Designing a minibinder for a Methanoregula protein adenylyltransferase

The target is a protein adenylyltransferase from an unclassified Methanoregula, possibly a single domain of it.

Target sequence: MNNQPHDLPALFRTPERVTLLSIALTRHACTVQQVAGKTGISKGLASQYLALLEREGLLARRDDRTYRVIPSARTAAIKRILNIDRVMAFFKKPAWALGIGMYGSWAEGTNTEESDLDLWVFVQEPPAGTAVAETERTVSRALSVEVHLLVITREKIDGMKKNDEPFYRLFSRQSITLDGESPEAA

Starting binder: DDDDDKEEKKALAYEVADEVFDDDDDEEYKEFVKAGVKVLSKESDYSKEALKSIAEQAKEIYKATKKQ

Modelled complex:
């Protein structure tokens, strides 16, 4: 195992490590037993990996043997990568959409296991029928998380700029475009 | 067909990595971020936009790590 801080590929080497990393970085606290139970790896391997994350400065071990996330630009960036990967596995741009993306805590990398997933879809016109609800439900089931799908038309984004500038500024800063057009592109 | 798709995804990942990195970036840093993008874009059907976002986050990780 490489102890050098720039060994990003090693953090993502196996599906088990990616799963463990997601658990460790989104929970308020975790233990070796919880991680081993959730991932199905041995307690020995879970202990070694959590110790690695502590050495890398991503986690801090407490006196009660729990590991807690060290909030930082680095942990937030790692979480954003994990979140993009998780969302792109199940959220595909529908034919009726110009673009898709995410915002909110998952886009900032500040999400916890209790956080809702805020997604957006940029459209020329709102789709007919239940298309938005079906998309929202499909992604929510796949990720086992409550999904809020914001439908953005040109009128909606212009209205945000005019009538809700604080929300628009935050959305503009945090938003990640996952596919297609961004509503921010002019 | 599969081989053509894999080559296109590989080329896209490298194109994205080159777009994100400046000429003044440390060569080791550039290779680290390029390797990270390649690992993360393995079998996924990431769009160019998603790959750009991933590469930018990988660059932020590296910068934050080097400052420590």
């Amino acid at each position: 195992m490489n102890n050098q801080p720039h060994d990003l590929p090693a953090l993502f080497r196996t599906p088990e490590r990616v799963t463990l990393l997601s658990i460790a970085l989104t929970r308020h606290a975790c233990t070796v037993q919880q991680v081993a139970g959730k991932t199905g790896i041995s307690k020995g391997l879970a202990s070694q990996y959590l110790a690695l994350l502590e050495r890398e400065g991503l986690l801090a071990r407490r006196d009660d043997r729990t590991y807690r996330v060290i909030p930082s630009a680095r942990t937030a960036a790692i979480k954003r990568i994990l979140n993009i990967d998780r969302v792109m596995a199940f959220f595909k741009k529908p034919a009726w959409a110009l673009g898709i993306g995410m915002y909110g805590s998952w886009a900032e990398g500040t999400n916890t296991e209790e956080s809702d997933l805020d997604l957006w879809v940029f459209v020329q016109e709102p789709p007919a029928g239940t298309a938005v609800a079906e998309t929202e439900r499909t992604v929510s089931r796949a990720l086992s998380v409550e999904v809020h799908l914001l439908v953005i038309t040109r009128e909606k984004i212009d209205g945000m700029k005019k009538n809700d500038e604080p929300f628009y500024r935050l959305f503009s800063r945090q938003s990640i475009t996952l596919d297609g057009e961004s509503p921010e592109a002019a | 067909d599969d081989d053509d798709d894999k080559e296109e995804k590989k080329a896209l990942a490298y194109e994205v990595a080159d777009e994100v990195f400046d000429d003044d970036d440390d060569e080791e840093y550039k290779e680290f971020v390029k390797a990270g993008v390649k690992v993360l874009s393995k079998e996924s059907d990431y769009s160019k936009e998603a790959l750009k976002s991933i590469a930018e986050q990988a660059k932020e990780i590296y910068k934050a790590t080097k400052k420590q």

All structures and effects on binding described here are computed, not measured, and may be mistaken.

1. The starting binder is the first reference, the best design so far. In its third helix, Q57 hydrogen-bonds to target R80 and lies against A77 and I81, I61 contacts target R74, A77 and I78, and A64 touches target R74. What happens with Q57E, I61K and A64D? Result: The candidate underperforms in silico and adopts a different pose. Binder E57 and D64 have no lasting contacts, while K61 makes a backbone hydrogen bond with target N163, outside the original site. Adding charges to a face that covers nonpolar side chains probably disfavors the original fit.

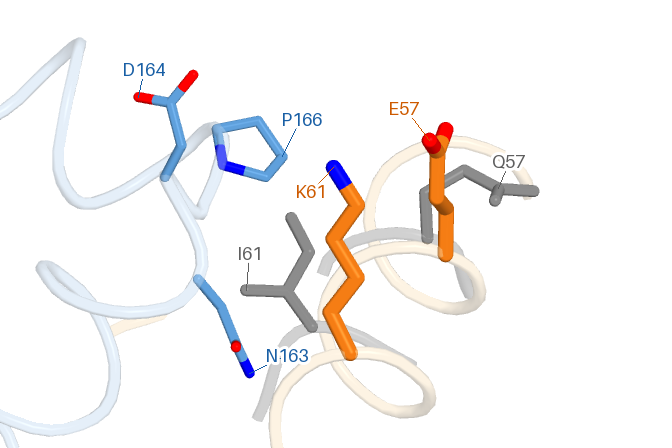
I61K and Q57E near target N163, D164 and P166, with the old binder laid onto the new pose, old side chains in gray, new ones in orange and target residues in blue. Here and below, any dashes link polar atoms that lie close in one sampled model; the discussion ignores those that don't recur across predictions.

2. Binder F32, in the second helix, rests on target D7 and L8. Loop residue D45 grazes target M88, and A50, in the third helix, sits against it. How does a candidate with F32H, D45F and A50L fare? Result: It underperforms badly in silico, and no reliable pose emerges. Histidine may cover target L8 less well, or leucine may crowd M88, but there are no contacts to test either idea.

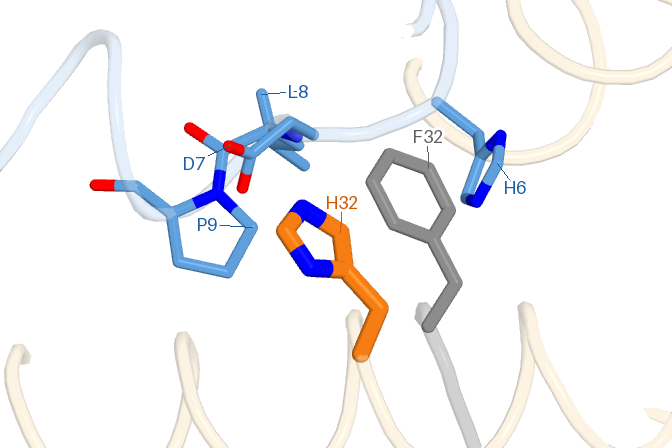
F32H beside target H6, D7, L8 and P9, with the candidate laid onto the reference pose.

3. In the binder's second helix, K34 has no regular partner and G36 only brushes target L8 and P9. Loop residue S47 hydrogen-bonds to the backbone of target L178 and touches D179. What do K34R, G36V and S47T do? Result: This candidate outperforms the reference in silico and replaces it, carrying all three edits forward. Binder V36 packs against target P9 and F12, T47 keeps the hydrogen bond while also reaching target M88, and R34 stays out of contact. Nearby, binder A35, V39 and E43 pick up target P9, F12 and P15, respectively. Valine plausibly fills space that glycine leaves empty, and threonine adds a methyl group without giving up the hydroxyl, though their contributions cannot be separated.

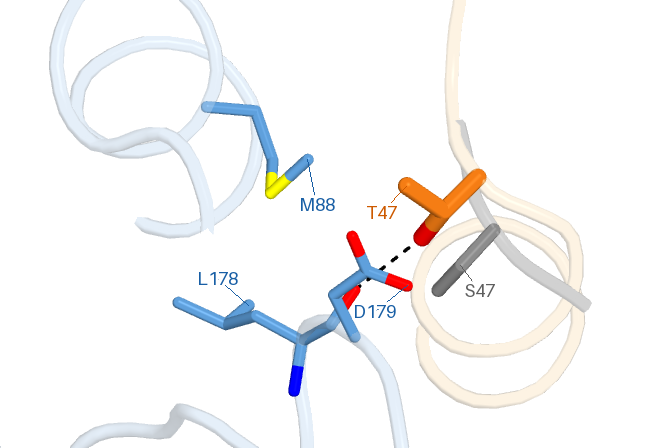
S47T with target M88, L178 and D179.

4. Binder V39 lies on target F12 and R13, E60 skims target A77 and R80, and I61 covers target R74, A77 and I78. How do the aromatic edits V39Y, E60W and I61F compare? Result: The candidate underperforms by a wide margin in silico. Binder Y39 adds target P9 and A10, F61 adds target L8 and L58, and W60 remains at the fringe. These contacts do not explain the decline, although the rings may be too bulky for a comfortable fit.

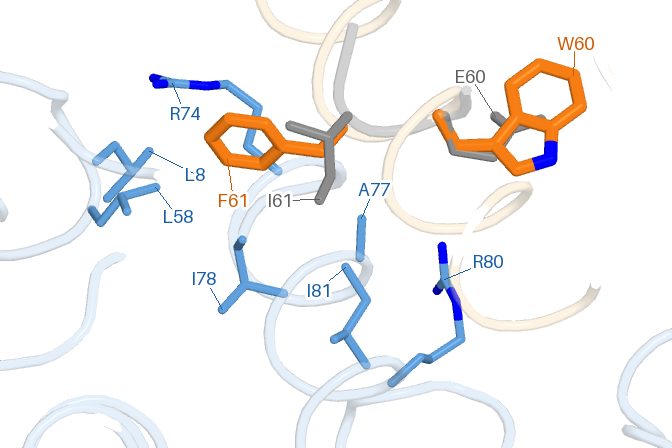
I61F and E60W with target L8, L58, R74, A77, I78, R80 and I81.

5. The binder's loop residue Y46 hydrogen-bonds to target D85 and leans on D85 and M88. In the third helix, I54 meets target I81 and I84, while E60 is peripheral. What follows from Y46W, I54M and E60F? Result: In silico, the candidate heavily underperforms. Binder W46 loses the hydrogen bond and target M88, M54 trades target I81 for D85, and F60 touches target A73 and A77. A new salt bridge between binder D45 and target K92 apparently cannot make up for weaker pairing with D85 and poorer cover of I81.

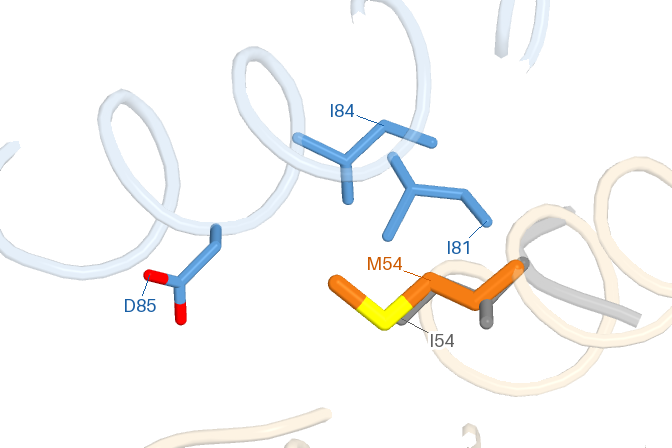
I54M with target I81, I84 and D85.

6. Along the binder's third helix, E49 touches target T177 and the similarly charged D179, A50 sits on target M88, and A64 meets target A73 and R74. Where do E49M, A50F and A64Q leave the design? Result: It underperforms severely in silico, with no dependable pose. Any relief from removing the charge repulsion is hidden. Binder A50 has also been enlarged in candidate 2, which suggests limited room beside target M88, but neither candidate isolates that edit.

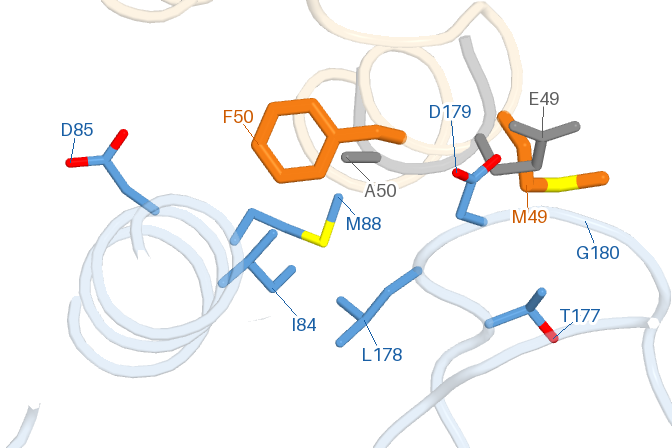
A50F and E49M with target I84, D85, M88, T177, L178, D179 and G180.

7. Binder V39 and L40 both lie on target F12, with V39 also reaching R13, and binder I54 rests on target I81 and I84. What is the effect of V39I, L40Y and I54V? Result: The candidate underperforms in silico. Binder I39 keeps only target F12, Y40 leaves F12 for I81 and D85, and V54 retains its partners. Binder A35 and V36 lose target P9, and E43 loses target P15, so the second helix probably sits less snugly.

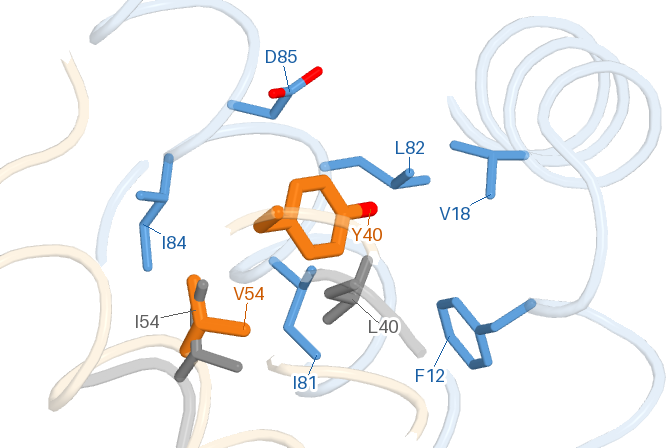
L40Y and I54V with target F12, V18, I81, L82, I84 and D85.

8. Binder Q57 hydrogen-bonds to target R80 and touches I81, I61 lies over target R74, A77 and I78, and Y62 has no consistent partner. How do Q57M, I61V and Y62F work out? Result: Together they make a candidate that greatly underperforms in silico. Binder M57 gives up the hydrogen bond but extends to target I84 and I176, V61 adds target L8, and F62 grazes target P5. Binder I54 loses target I81. Looser packing on this target helix is possible, but the contacts hardly account for so large a drop.

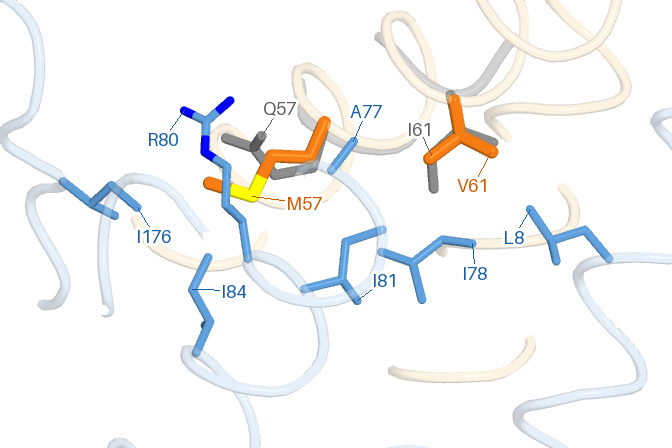
Q57M and I61V with target L8, A77, I78, R80, I81, I84 and I176.

9. Binder Y46 holds target D85 by a hydrogen bond and lies against M88. Binder A58 only just reaches target I81, as E60 does target A77 and R80. What comes of Y46I, A58V and E60D? Result: The pose shifts, and the candidate underperforms sharply in silico. Binder I46 and D60 make no lasting contact, and V58 remains marginal. Binder S44 also loses its hydrogen bond to target D85. Isoleucine has no polar group to offer that carboxylate, so the loop has probably lost an anchor.

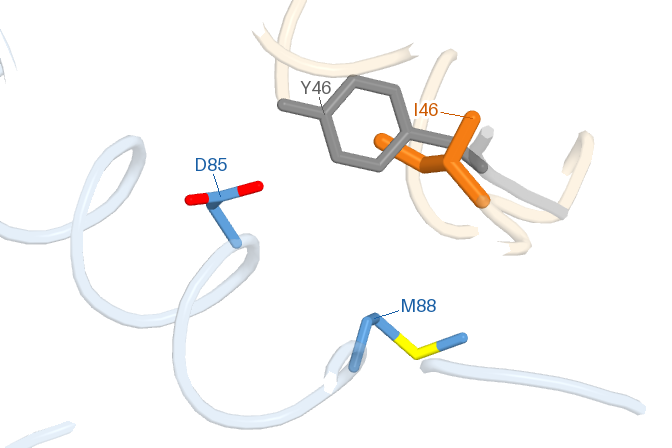
Y46I with target D85 and M88.

10. Binder A35 touches target P9, A50 touches target M88, and Q57 contacts target R80 and I81. How does the reference compare with a candidate bearing A35T, A50P and Q57Y? Result: The candidate underperforms it substantially in silico. Binder T35 scarcely reaches target P9, P50 moves from target M88 to L178, and Y57 spreads to target I84 and I176 without bonding to R80. Binder T47 loses its hydrogen bond to the target L178 backbone. Proline may distort this part of the third helix and the adjoining loop.

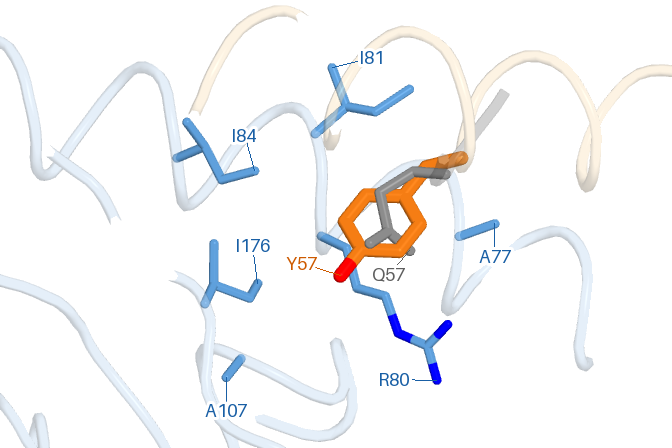
Q57Y with target A77, R80, I81, I84, A107 and I176.

11. Binder E28 brushes target Q4, E60 is at the edge of target A77 and R80, and I61 packs against target R74, A77 and I78. What do E28L, E60K and I61T bring? Result: Here the candidate strongly underperforms in silico and yields no trustworthy pose. As an inference from chemistry alone, binder K60 could repel target R80, while T61 would offer a smaller, more polar surface to target A77 and I78.

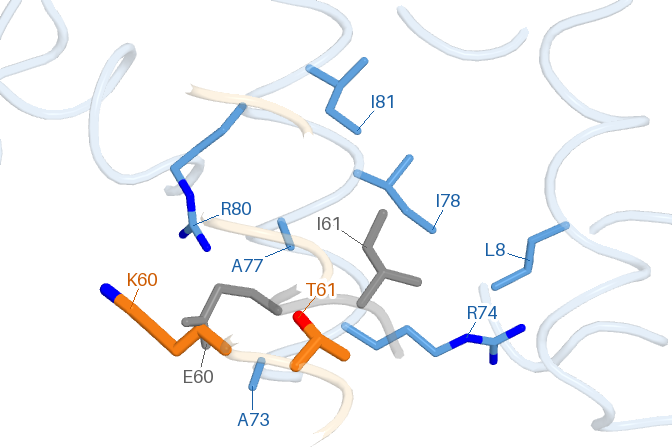
I61T and E60K with target L8, A73, R74, A77, I78, R80 and I81, with the candidate laid onto the reference pose.

12. Binder E49 sits by target T177 and D179, Q57 bonds to target R80, and I61 spans target R74, A77 and I78. What happens when E49S, Q57A and I61V shorten all three? Result: The candidate underperforms in silico. Binder S49 touches target T177 and L178 and no longer repels D179, but A57 keeps only target I81, and V61 loses target R74. Reduced cover of the target helix likely outweighs any electrostatic gain.

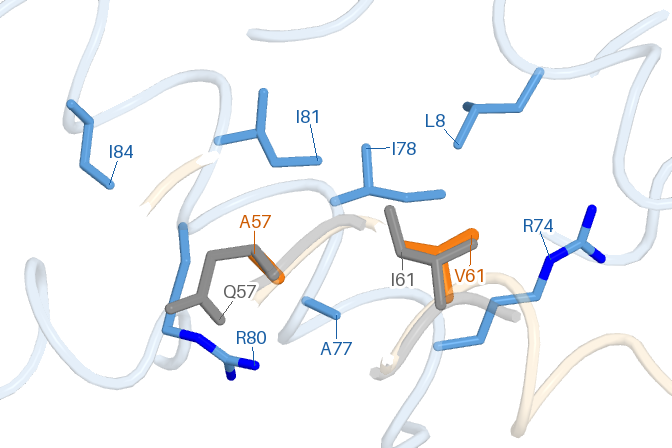
I61V and Q57A with target L8, R74, A77, I78, R80, I81 and I84.

13. In the binder's second helix, V36 lies on target P9 and F12, and E43 touches target P15. Loop residue S44 hydrogen-bonds to target D85. How do V36P, E43R and S44Q fare? Result: The candidate outperforms the reference in silico, and all three edits pass into the new reference. Binder P36 adds target L8, as does I61. Binder R43 contacts target V18 and forms a salt bridge with D85. Binder Q44 still bonds to target D85, adds hydrogen bonds to the backbone of D85 and A89, and rests on M88 and A89. Better charge pairing and the amide's longer reach plausibly help, though no edit is tested alone.

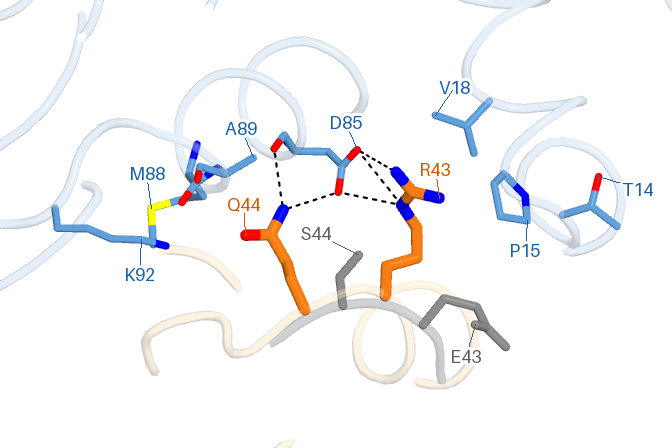
S44Q and E43R with target T14, P15, V18, D85, M88, A89 and K92.

14. Binder D2, in the first helix, has no regular target contact. Binder Q57 bonds to target R80 and touches I81, and A64 meets target R74. What is the outcome of D2E, Q57I and A64L? Result: The candidate roughly matches the reference in silico, so the reference stays. Binder E2 remains unengaged, I57 covers target A77, R80 and I81, and L64 touches target A73 and R74. Nonpolar packing may compensate for the missing hydrogen bond, which appears dispensable.

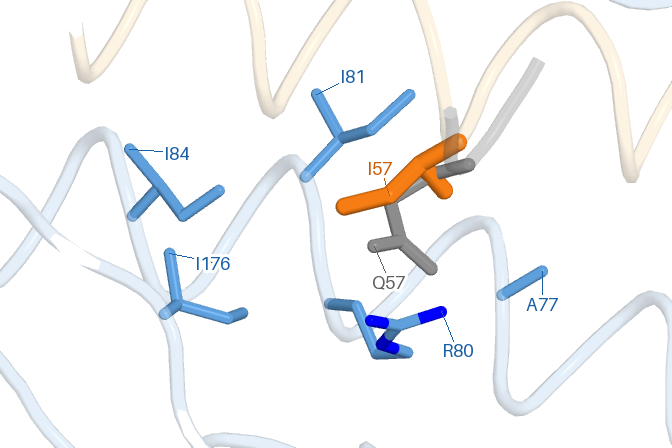
Q57I with target A77, R80, I81, I84 and I176.

15. Binder P36 nestles against target L8, P9 and F12, S53 skirts target I84, I176 and T177, and Q57 pairs with target R80. What do P36A, S53D and Q57K do? Result: In silico, this candidate underperforms markedly. Binder A36 hardly reaches target F12, D53 only grazes target I84, and K57 touches target I81 while placing its positive charge near R80. Lost packing and charge repulsion are both plausible causes.

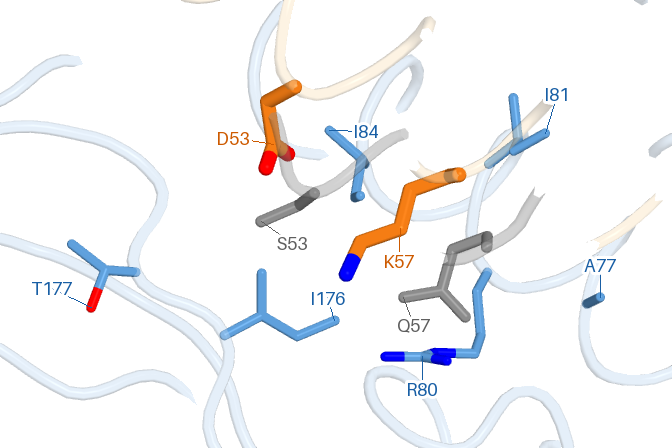
Q57K and S53D with target A77, R80, I81, I84, I176 and T177.

16. Binder P36 contacts target L8, P9 and F12, Y46 bonds to target D85 and touches M88, and Q57 bonds to target R80. How do P36Y, Y46K and Q57F compare? Result: The candidate is about level in silico, and the reference is kept. Binder Y36 covers target P9, F12 and I81, K46 forms a salt bridge with target D85 while keeping M88, and F57 lies across target R80, I81, I84 and I176. Binder E60 gains a salt bridge to target R80, but F32 loses target P5 and L8, and Q44 loses its bond to target A89. Gains and losses seem to cancel.

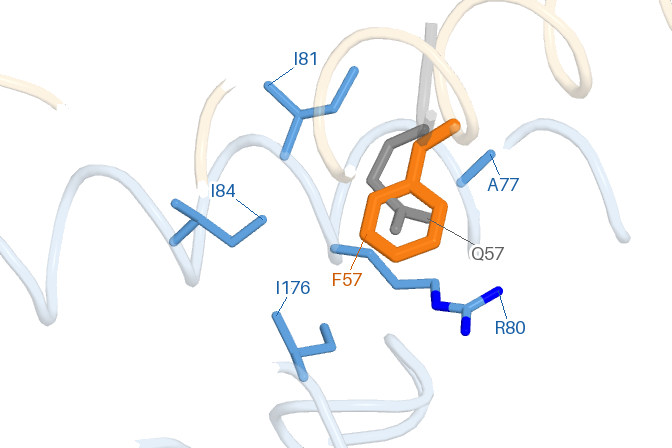
Q57F with target A77, R80, I81, I84 and I176.

The best design is candidate 13, which far outperforms the starting binder in silico and has a confidently predicted interface. Relative to the start, it carries K34R, G36P, E43R, S44Q and S47T.

Final binder: DDDDDKEEKKALAYEVADEVFDDDDDEEYKEFVRAPVKVLSKRQDYTKEALKSIAEQAKEIYKATKKQ

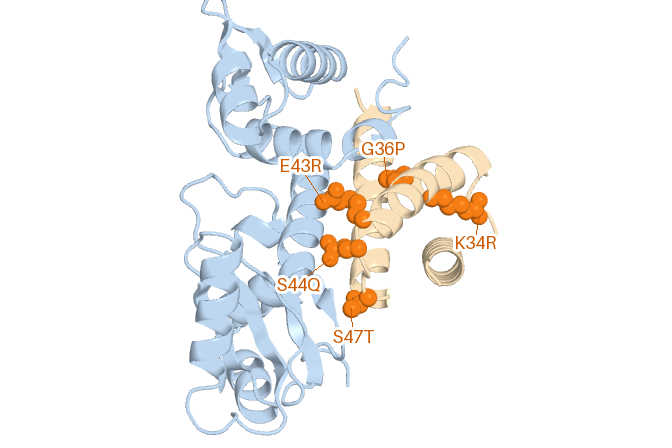
The whole final complex, with the target in pale blue, the binder in pale orange and side chains that differ from the start as orange spheres.

What does this target want from a binder? Since edits come in groups, preferences at single positions are inferences. The predictions favor nonpolar cover of target L8, P9 and F12 by binder F32, A35, P36, V39 and L40. Position 36 seems to need more bulk than glycine or alanine offers. Around target D85, they favor positive charges and hydrogen-bond donors: arginine at binder 43, glutamine at 44, and tyrosine or perhaps lysine at 46. Binder T47 suits the target L178 backbone and M88, with a small alanine at 50.

Along the target helix from R74 to I84, the predictions favor isoleucine at binder 54 and 61, as every candidate replacing either underperforms in silico. Binder 57 is more permissive: isoleucine and phenylalanine appear in candidates level with the glutamine reference, although methionine and tyrosine appear in much poorer ones. The changes to avoid, on these predictions, are charges at binder 57 or 61, bulk or proline at 50, and loss of a partner for target D85 at 46. Extra contacts alone do not ensure stronger predicted binding.